The target is the ribosomal silencing factor RsfS from Pseudomonadota: MDSKEFKQFVIDKMEDLKARDIVDIDVSEKSTVTDNMLICSGNSKRHVVSIAQNVVYETKQAGHAPLSVEGQQEGEWVLVDLGEIVVHVMQDDTRDFYQLEKLWS

The starting binder is a 119-residue nanobody, numbered sequentially rather than by an antibody scheme: QVKLEESGGGLVQAGRSLRLSCAASEHIDGIYYLGWFRQAPGKERESVAVILSNDRFISYADSVKGRFTISRDNAKKTLYLQMNSLKPEDTAVYYCAAAPRSSRDSASWGQGTQVTVSS

In silico complex, binder last:
Amino acid sequence: MDSKEFKQFVIDKMEDLKARDIVDIDVSEKSTVTDNMLICSGNSKRHVVSIAQNVVYETKQAGHAPLSVEGQQEGEWVLVDLGEIVVHVMQDDTRDFYQLEKLWS
Amino acid sequence: QVKLEESGGGLVQAGRSLRLSCAASEHIDGIYYLGWFRQAPGKERESVAVILSNDRFISYADSVKGRFTISRDNAKKTLYLQMNSLKPEDTAVYYCAAAPRSSRDSASWGQGTQVTVSS
Repeated sequence: MDSKEFKQFVIDKMEDLKARDIVDIDVSEKSTVTDNMLICSGNSKRHVVSIAQNVVYETKQAGHAPLSVEGQQEGEWVLVDLGEIVVHVMQDDTRDFYQLEKLWS
Repeated sequence: QVKLEESGGGLVQAGRSLRLSCAASEHIDGIYYLGWFRQAPGKERESVAVILSNDRFISYADSVKGRFTISRDNAKKTLYLQMNSLKPEDTAVYYCAAAPRSSRDSASWGQGTQVTVSS
């Protein structure tokens, strides 16, 4: 699976769990490790965790197990590090406050 | 809740430097987000610089890239913003912010420090 195919695979897994407002940001000029940052919203703590867990499960099953997963306990903001892609799953108020996409867009 | 206090602002001539400090009441190691915002009169709040996930991701607004540097000193519980080659457009109140891992602790930000850059 090439990089473009892998990115779309991850996006599909976020969409499968009804992730909202998915944003794809090219961060390759700002990071030597990661090329893309994917950001999405969940409706609740439980929904955020579910979206993130689906990405973790499906990428692992596809032979691309995550390097790390952080924030699952809190569920306000879960970070899934896939290496060349990092996924941020956030509740709306947390996402609006930190304005991540404004810094990297 | 983490308490944050900014310092180091002031009046400075264009082309000069300032270093802002943000003192935290607790350890800042392992915090998801450490960042600086600014707000100029009549403008929306603007994210300036951010550290995510223990320095794995560091980014800057395009308007300050190459001139500003965010850093931290965990032993001193302090976040820094080194501001070089200051321009009048950098005039604003600067705020630091932190998002801890715990869901009990909301985002924290300070009262701000004024930076005024004269031409």

The site on RsfS combines a helical surface carrying Phe97, Tyr98, Leu100, Leu103 and Trp104 with strands bearing Trp77, Leu79 and Val86. The target's Val33 and Thr34 sit in a neighbouring loop, and its Glu70, Glu74, Glu76 and Asp81 add negative charge. The nanobody starts out using all three CDRs and some framework. Every structure and every effect on binding here is computed from a model of the complex, and none is measured.

Round 1 changes Ala99 to Asp in CDR3, and the binder is predicted to grip the target better. Alanine rests against the target's Tyr98, which aspartate only grazes. Elsewhere, the binder's Phe37 picks up target Phe97 and its Phe57 reaches target Val33 and Trp104, although its Ser59 loses a hydrogen bond to that tryptophan. The gain may come from this resettling. Asp99 joins the baseline, the best design so far, on which each round builds.

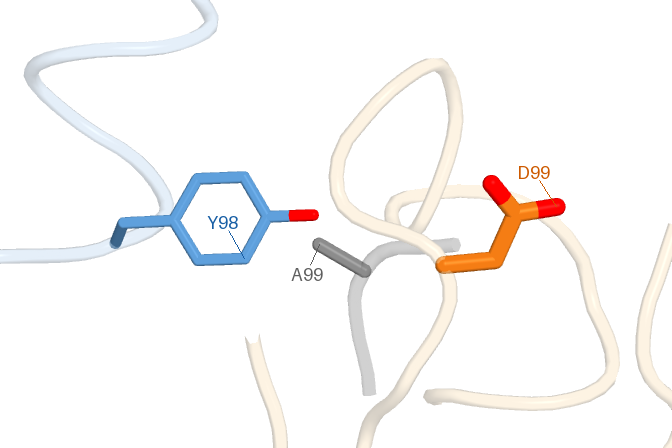
Ala99 to Asp beside target Tyr98, with the old side chain gray, the new one orange and the target blue. The close-ups each come from a single predicted structure, whose polar contacts are dashed; the text counts only contacts that most of the models share.

In round 2, the binder with Ile31 to Asn in CDR1 should bind far less avidly than the baseline. Isoleucine makes no steady contact with the target, yet with asparagine the complex cannot be placed reliably. The contacts do not explain this, and Ile31 stays.

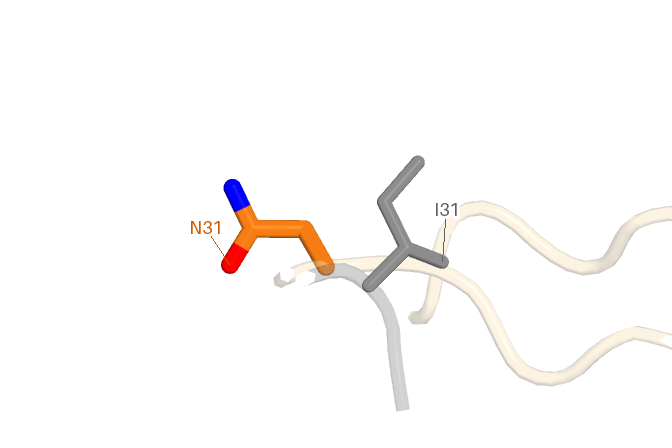
Ile31 to Asn, with no target residue near enough to draw.

Round 3 tries Ser59 to Asn in CDR2, giving a weaker predicted binder. Serine hydrogen-bonds to the backbone of target Leu103 and lies against both that residue and target Trp104. Asparagine keeps only the tryptophan contact, and the binder's Phe57 lets go of target Val33. The longer amide seems to fit less well in this setting, so it is dropped.

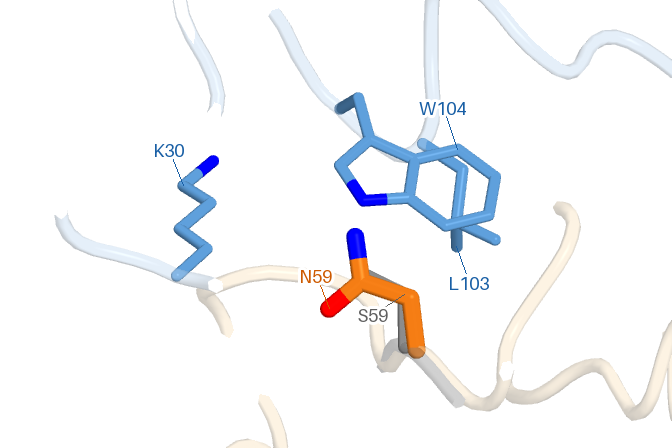
Ser59 to Asn near target Lys30, Leu103 and Trp104.

Round 4 tests Arg101 to Asn in CDR3, and the computed effect is inconsequential. Arginine only brushes target Glu74, whereas asparagine sits against it. The binder's Tyr32 and Ser102 gain hydrogen bonds to target Trp77, but its Phe37 leaves target Phe97 and Tyr98. These shifts may cancel, and the baseline keeps arginine.

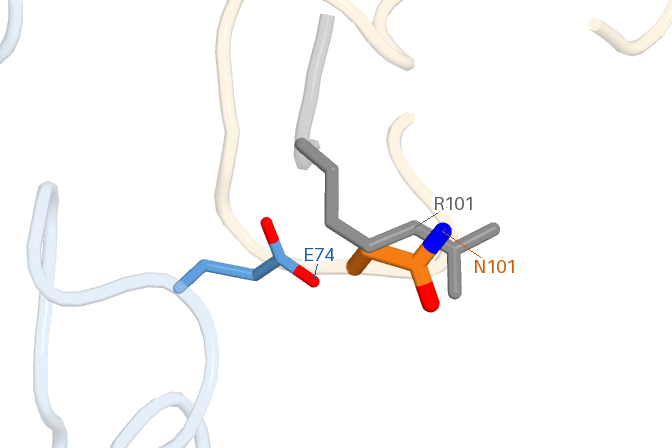
Arg101 to Asn beside target Glu74, with the old binder overlaid on the new pose.

Round 5 combines Leu52 to Ile, Ile58 to Trp and Ser59 to Asn in CDR2 with Arg104 to Leu in CDR3, and the modelled grip improves. The binder's Ile52 adds target Leu100 to its contacts with Trp77 and Trp104, its Trp58 reaches target Val33, and its Asn59 now holds the hydrogen bond to the target's Leu103 backbone.

The binder's Arg104 gives up a salt bridge to target Asp93 and a hydrogen bond to Thr94. Leucine instead nestles against the target's Asp93, Thr94, Phe97 and Tyr98, with a backbone hydrogen bond to Glu76. Burying more nonpolar surface plausibly helps, but no single mutation can take the credit. All four are carried forward, including the asparagine that was unfavorable alone.

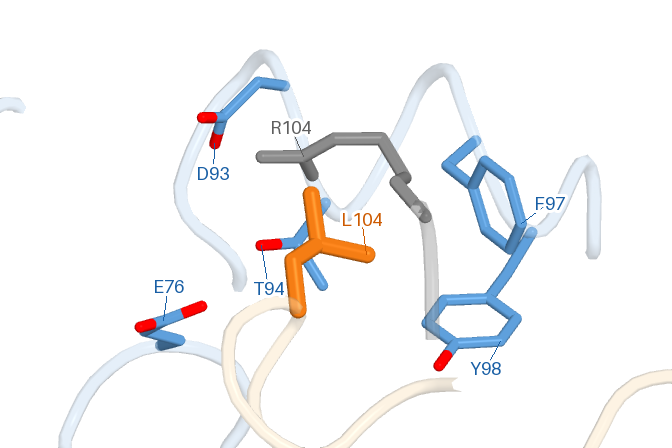
Arg104 to Leu among target Glu76, Asp93, Thr94, Phe97 and Tyr98, with the old binder overlaid on the new pose.

With Val50 to Ala in CDR2, the round 6 binder is expected to bind more avidly than the baseline. Valine presses on target Leu103 and Trp104, while alanine scarcely reaches Leu103. The only new encounter, binder Lys65 near target Lys30, pairs like charges and is unlikely to help. Perhaps a smaller side chain lets its neighbours seat more comfortably. Ala50 is kept.

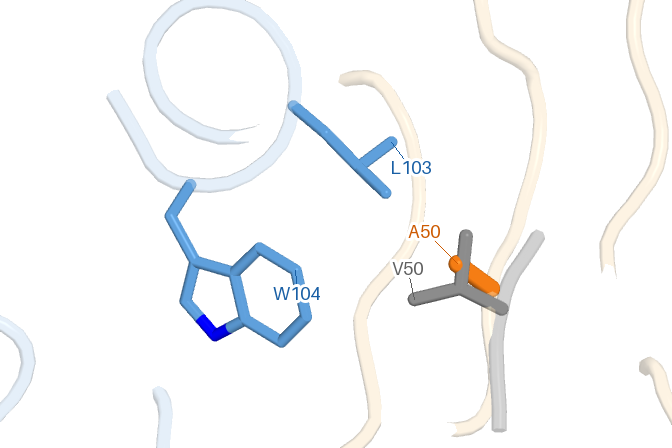
Val50 to Ala beside target Leu103 and Trp104.

Round 7 makes Ser102 to Pro in CDR3, and the variant is the weaker binder by prediction. Serine hydrogen-bonds to the backbone of target Trp77. Proline touches the target's Gly71, Glu74 and Trp77 but cannot donate a hydrogen bond, and the binder's Tyr32 also loses its bond to that backbone. The added contact apparently does not compensate, so serine stays.

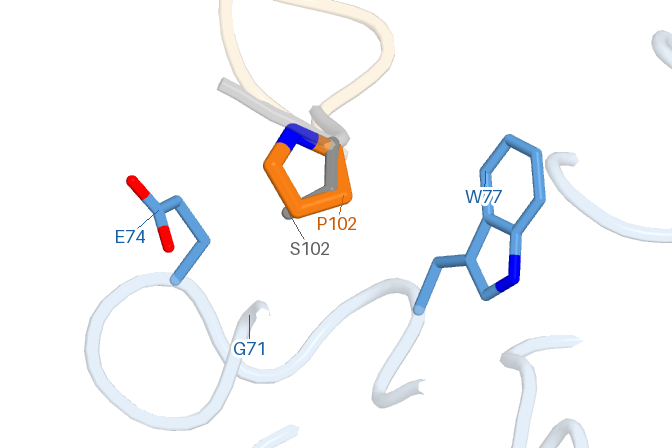
Ser102 to Pro near target Gly71, Glu74 and Trp77.

Round 8 introduces Ala50 to Gln, which is computed to be detrimental. Glutamine does much more than alanine locally, hydrogen-bonding to the target's Tyr98 backbone and Trp104 while leaning on Leu103. However, the binder's Ile52 comes away from target Leu100 and Trp104, and its Trp58 from target Val33. The longer side chain seems to gain contacts at its neighbours' expense, and alanine remains.

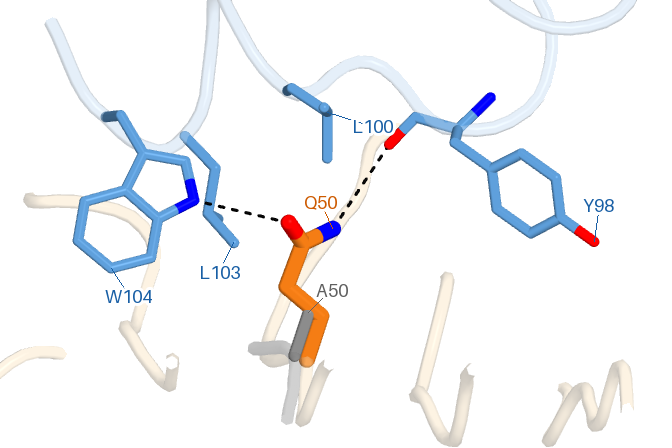
Ala50 to Gln among target Tyr98, Leu100, Leu103 and Trp104.

Round 9 returns to Ile31 to Asn on the current baseline, and the predicted grip is again far worse. Neither residue steadily touches the target, but the binder's Tyr32 trades a hydrogen bond with target Trp77 for one with the Leu79 backbone, and its Phe57 loses target Val33 and Thr34. Ile31 may support the shape of CDR1 from within, and it is retained.

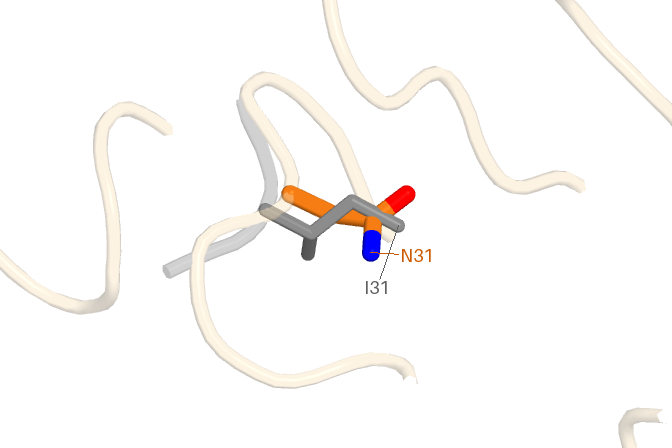
Ile31 to Asn, with no target residue within drawing distance.

The round 10 binder carries Tyr33 to Arg, Phe57 to Gly, Asn59 to Leu and Asp105 to Ser, and should bind far less avidly. No dependable pose emerges. In the baseline, Tyr33 lies against target Trp77 and Tyr98, Phe57 covers a broad, largely nonpolar patch, and Asn59 bonds to the target's backbone. Removing Asp105 could ease repulsion from target Glu76, but losing two aromatic rings probably outweighs that. The effects cannot be separated, and none of the four is kept.

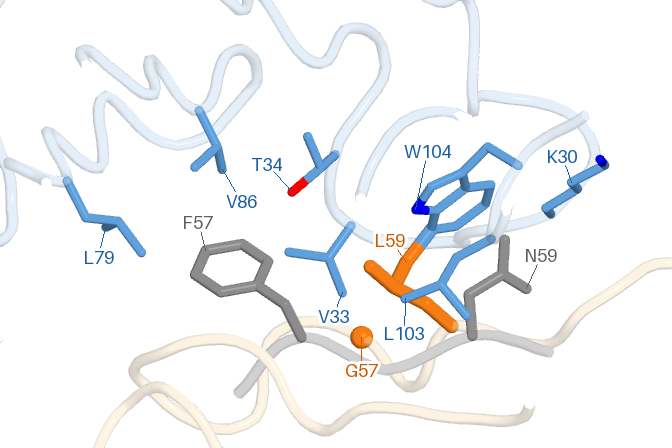
Phe57 to Gly and Asn59 to Leu near target Lys30, Val33, Thr34, Leu79, Val86, Leu103 and Trp104.

Round 11 brings together Tyr32 to Phe, Ala50 to Phe, Ile52 to Thr and Ala107 to Leu, and the predicted binder is much the weaker. The binder's Phe32 loses its hydrogen bonds to target Trp77 but adds Leu79, its Phe50 reaches target Leu100, and its Leu107 meets target Phe97 and Tyr98. Its Thr52, though, largely abandons isoleucine's hydrophobic contacts, and its Trp58 and Asn59 each lose an interaction. Disruption of CDR2 is a plausible cause, and the set is discarded.

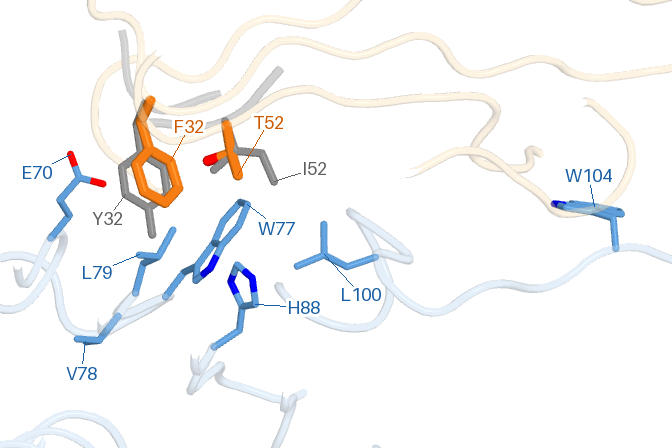
Tyr32 to Phe and Ile52 to Thr near target Glu70, Trp77, Leu79, Leu100 and Trp104.

Round 12 takes Tyr32 to Phe alone, in CDR1, and the computed verdict is beneficial. Tyrosine hydrogen-bonds to both the side chain and backbone of target Trp77. Phenylalanine forgoes those bonds, stays against target Glu70 and Trp77, and extends to Leu79, while the binder's Ile52 slips off target Leu100. A purely nonpolar ring may suit this strand surface better, since a buried hydroxyl must repay the cost of shedding water. Phe32 enters the baseline.

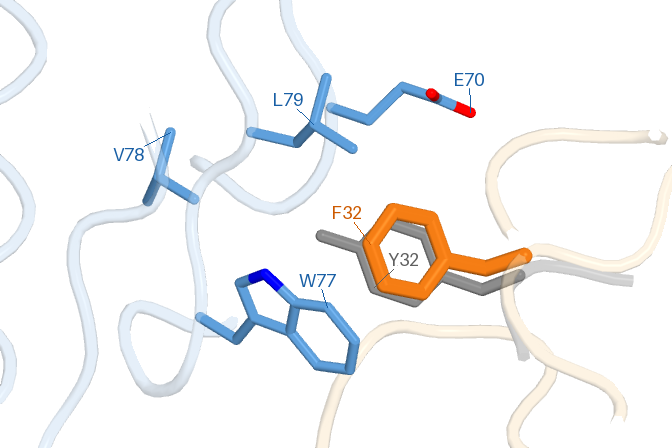
Tyr32 to Phe beside target Glu70, Trp77, Val78 and Leu79.

With Asp99 to Phe in round 13, the binder is predicted to grip far worse. In this baseline, aspartate both touches and hydrogen-bonds to target Tyr98, whereas phenylalanine leaves no reliable pose. Since alanine also fits here, excess bulk is a likelier explanation than the lost bond alone. Aspartate stays.

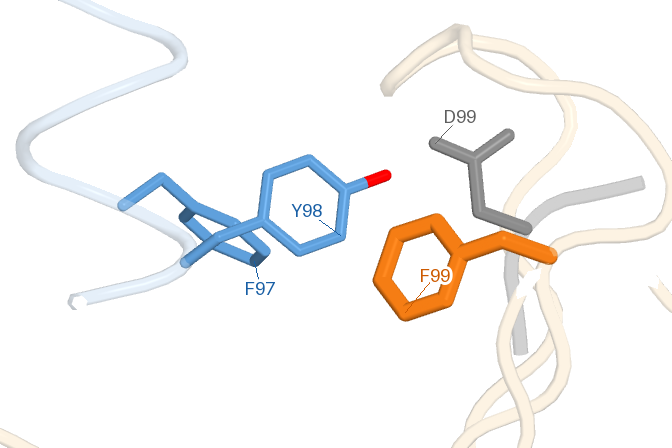
Asp99 to Phe near target Phe97 and Tyr98.

In round 14, the binder with Ser102 to Tyr should bind about as avidly as the baseline. Tyrosine exchanges serine's bond to the target's Trp77 backbone for one to Glu70, and spreads over Gly71, Trp77 and Leu79. It seems to take over surface already covered, because the binder's Phe32 loses those last two partners. Serine is kept.

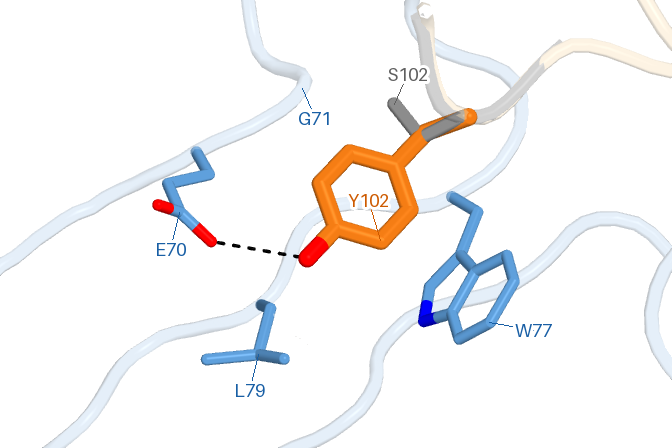
Ser102 to Tyr among target Glu70, Gly71, Trp77 and Leu79.

Round 15 tries Ala50 to Trp, yielding a far weaker binder in the model. Where alanine just reaches target Leu103, the indole meets target Met37 and Leu100. The binder's Arg56 and Asn59 find new hydrogen bonds, but its Ile52 loses target Trp104 and its Phe57 loses target Val33 and Thr34. As with glutamine, bulk appears to displace CDR2, so alanine stays.

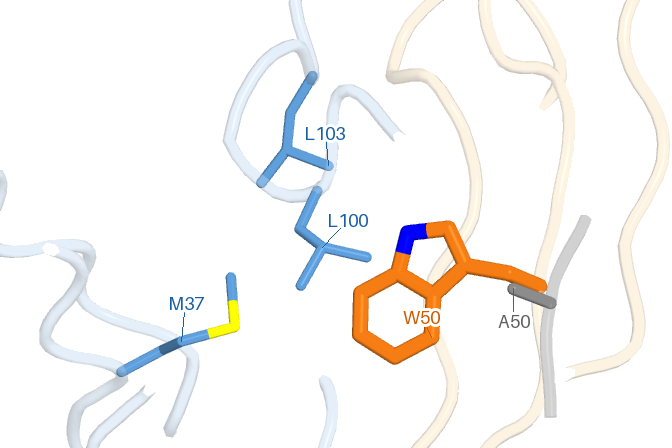
Ala50 to Trp near target Met37, Leu100 and Leu103.

Round 16 changes Phe57 to Asn, and the predicted effect is strongly detrimental. The ring spans the target's Val33, Thr34, Leu79, Asp81 and Val86, while asparagine merely skims Val86. The binder's Phe37, Ile52 and Trp58 lose contacts too, suggesting that the ring steadies the wider interface. The mutation is dropped.

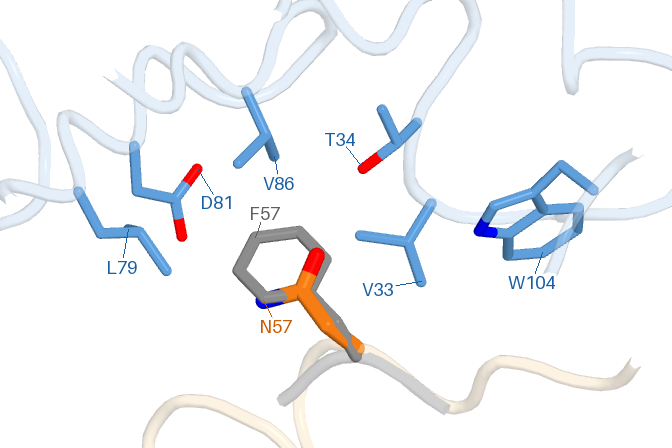
Phe57 to Asn near target Val33, Thr34, Leu79, Asp81, Val86 and Trp104.

The best design overall comes from round 12 and carries Phe32, Ala50, Ile52, Trp58, Asn59, Asp99 and Leu104. It has a confidently modelled interface and is predicted to bind far better than the start: QVKLEESGGGLVQAGRSLRLSCAASEHIDGIFYLGWFRQAPGKERESVAAIISNDRFWNYADSVKGRFTISRDNAKKTLYLQMNSLKPEDTAVYYCAADPRSSLDSASWGQGTQVTVSS

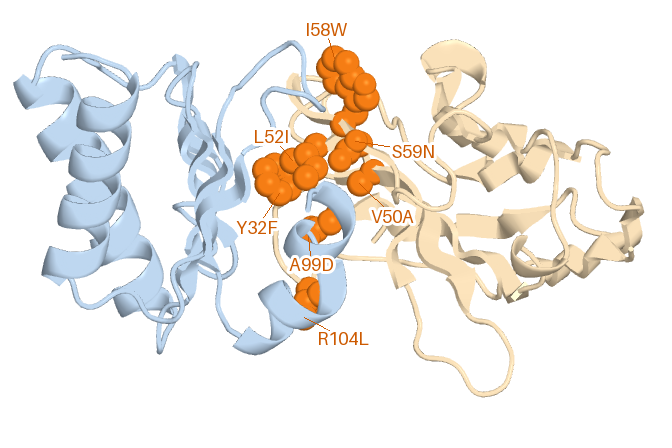
The final complex, with the target pale blue, the binder pale orange and side chains that differ from the start as orange spheres.

The predictions favor a binder that covers this target's hydrophobic surface without crowding it. Binder Phe57 belongs over target Val33, Leu79 and Val86, and Phe32 against target Trp77 and Leu79. Binder Tyr33 and framework Phe37 and Trp109 add rings around target Phe97 and Tyr98. Hydrophobic Ile52, Trp58 and Leu104 on the binder fit the same pattern, though their benefit is seen only as a group with Asn59.

Polar groups serve at particular spots: binder Asp99 at target Tyr98, Arg56 at target Asp81, and Asn59 and Ser102 against the target's backbone. Binder position 101 tolerates asparagine, and 102 tolerates tyrosine but fares worse with proline. The predictions favor keeping binder position 50 small and Ile31 in place, and avoiding a bulky ring at 99 or a small polar residue at 57. New contacts appear to be worth little when they dislodge the neighbouring side chains that already hold the target.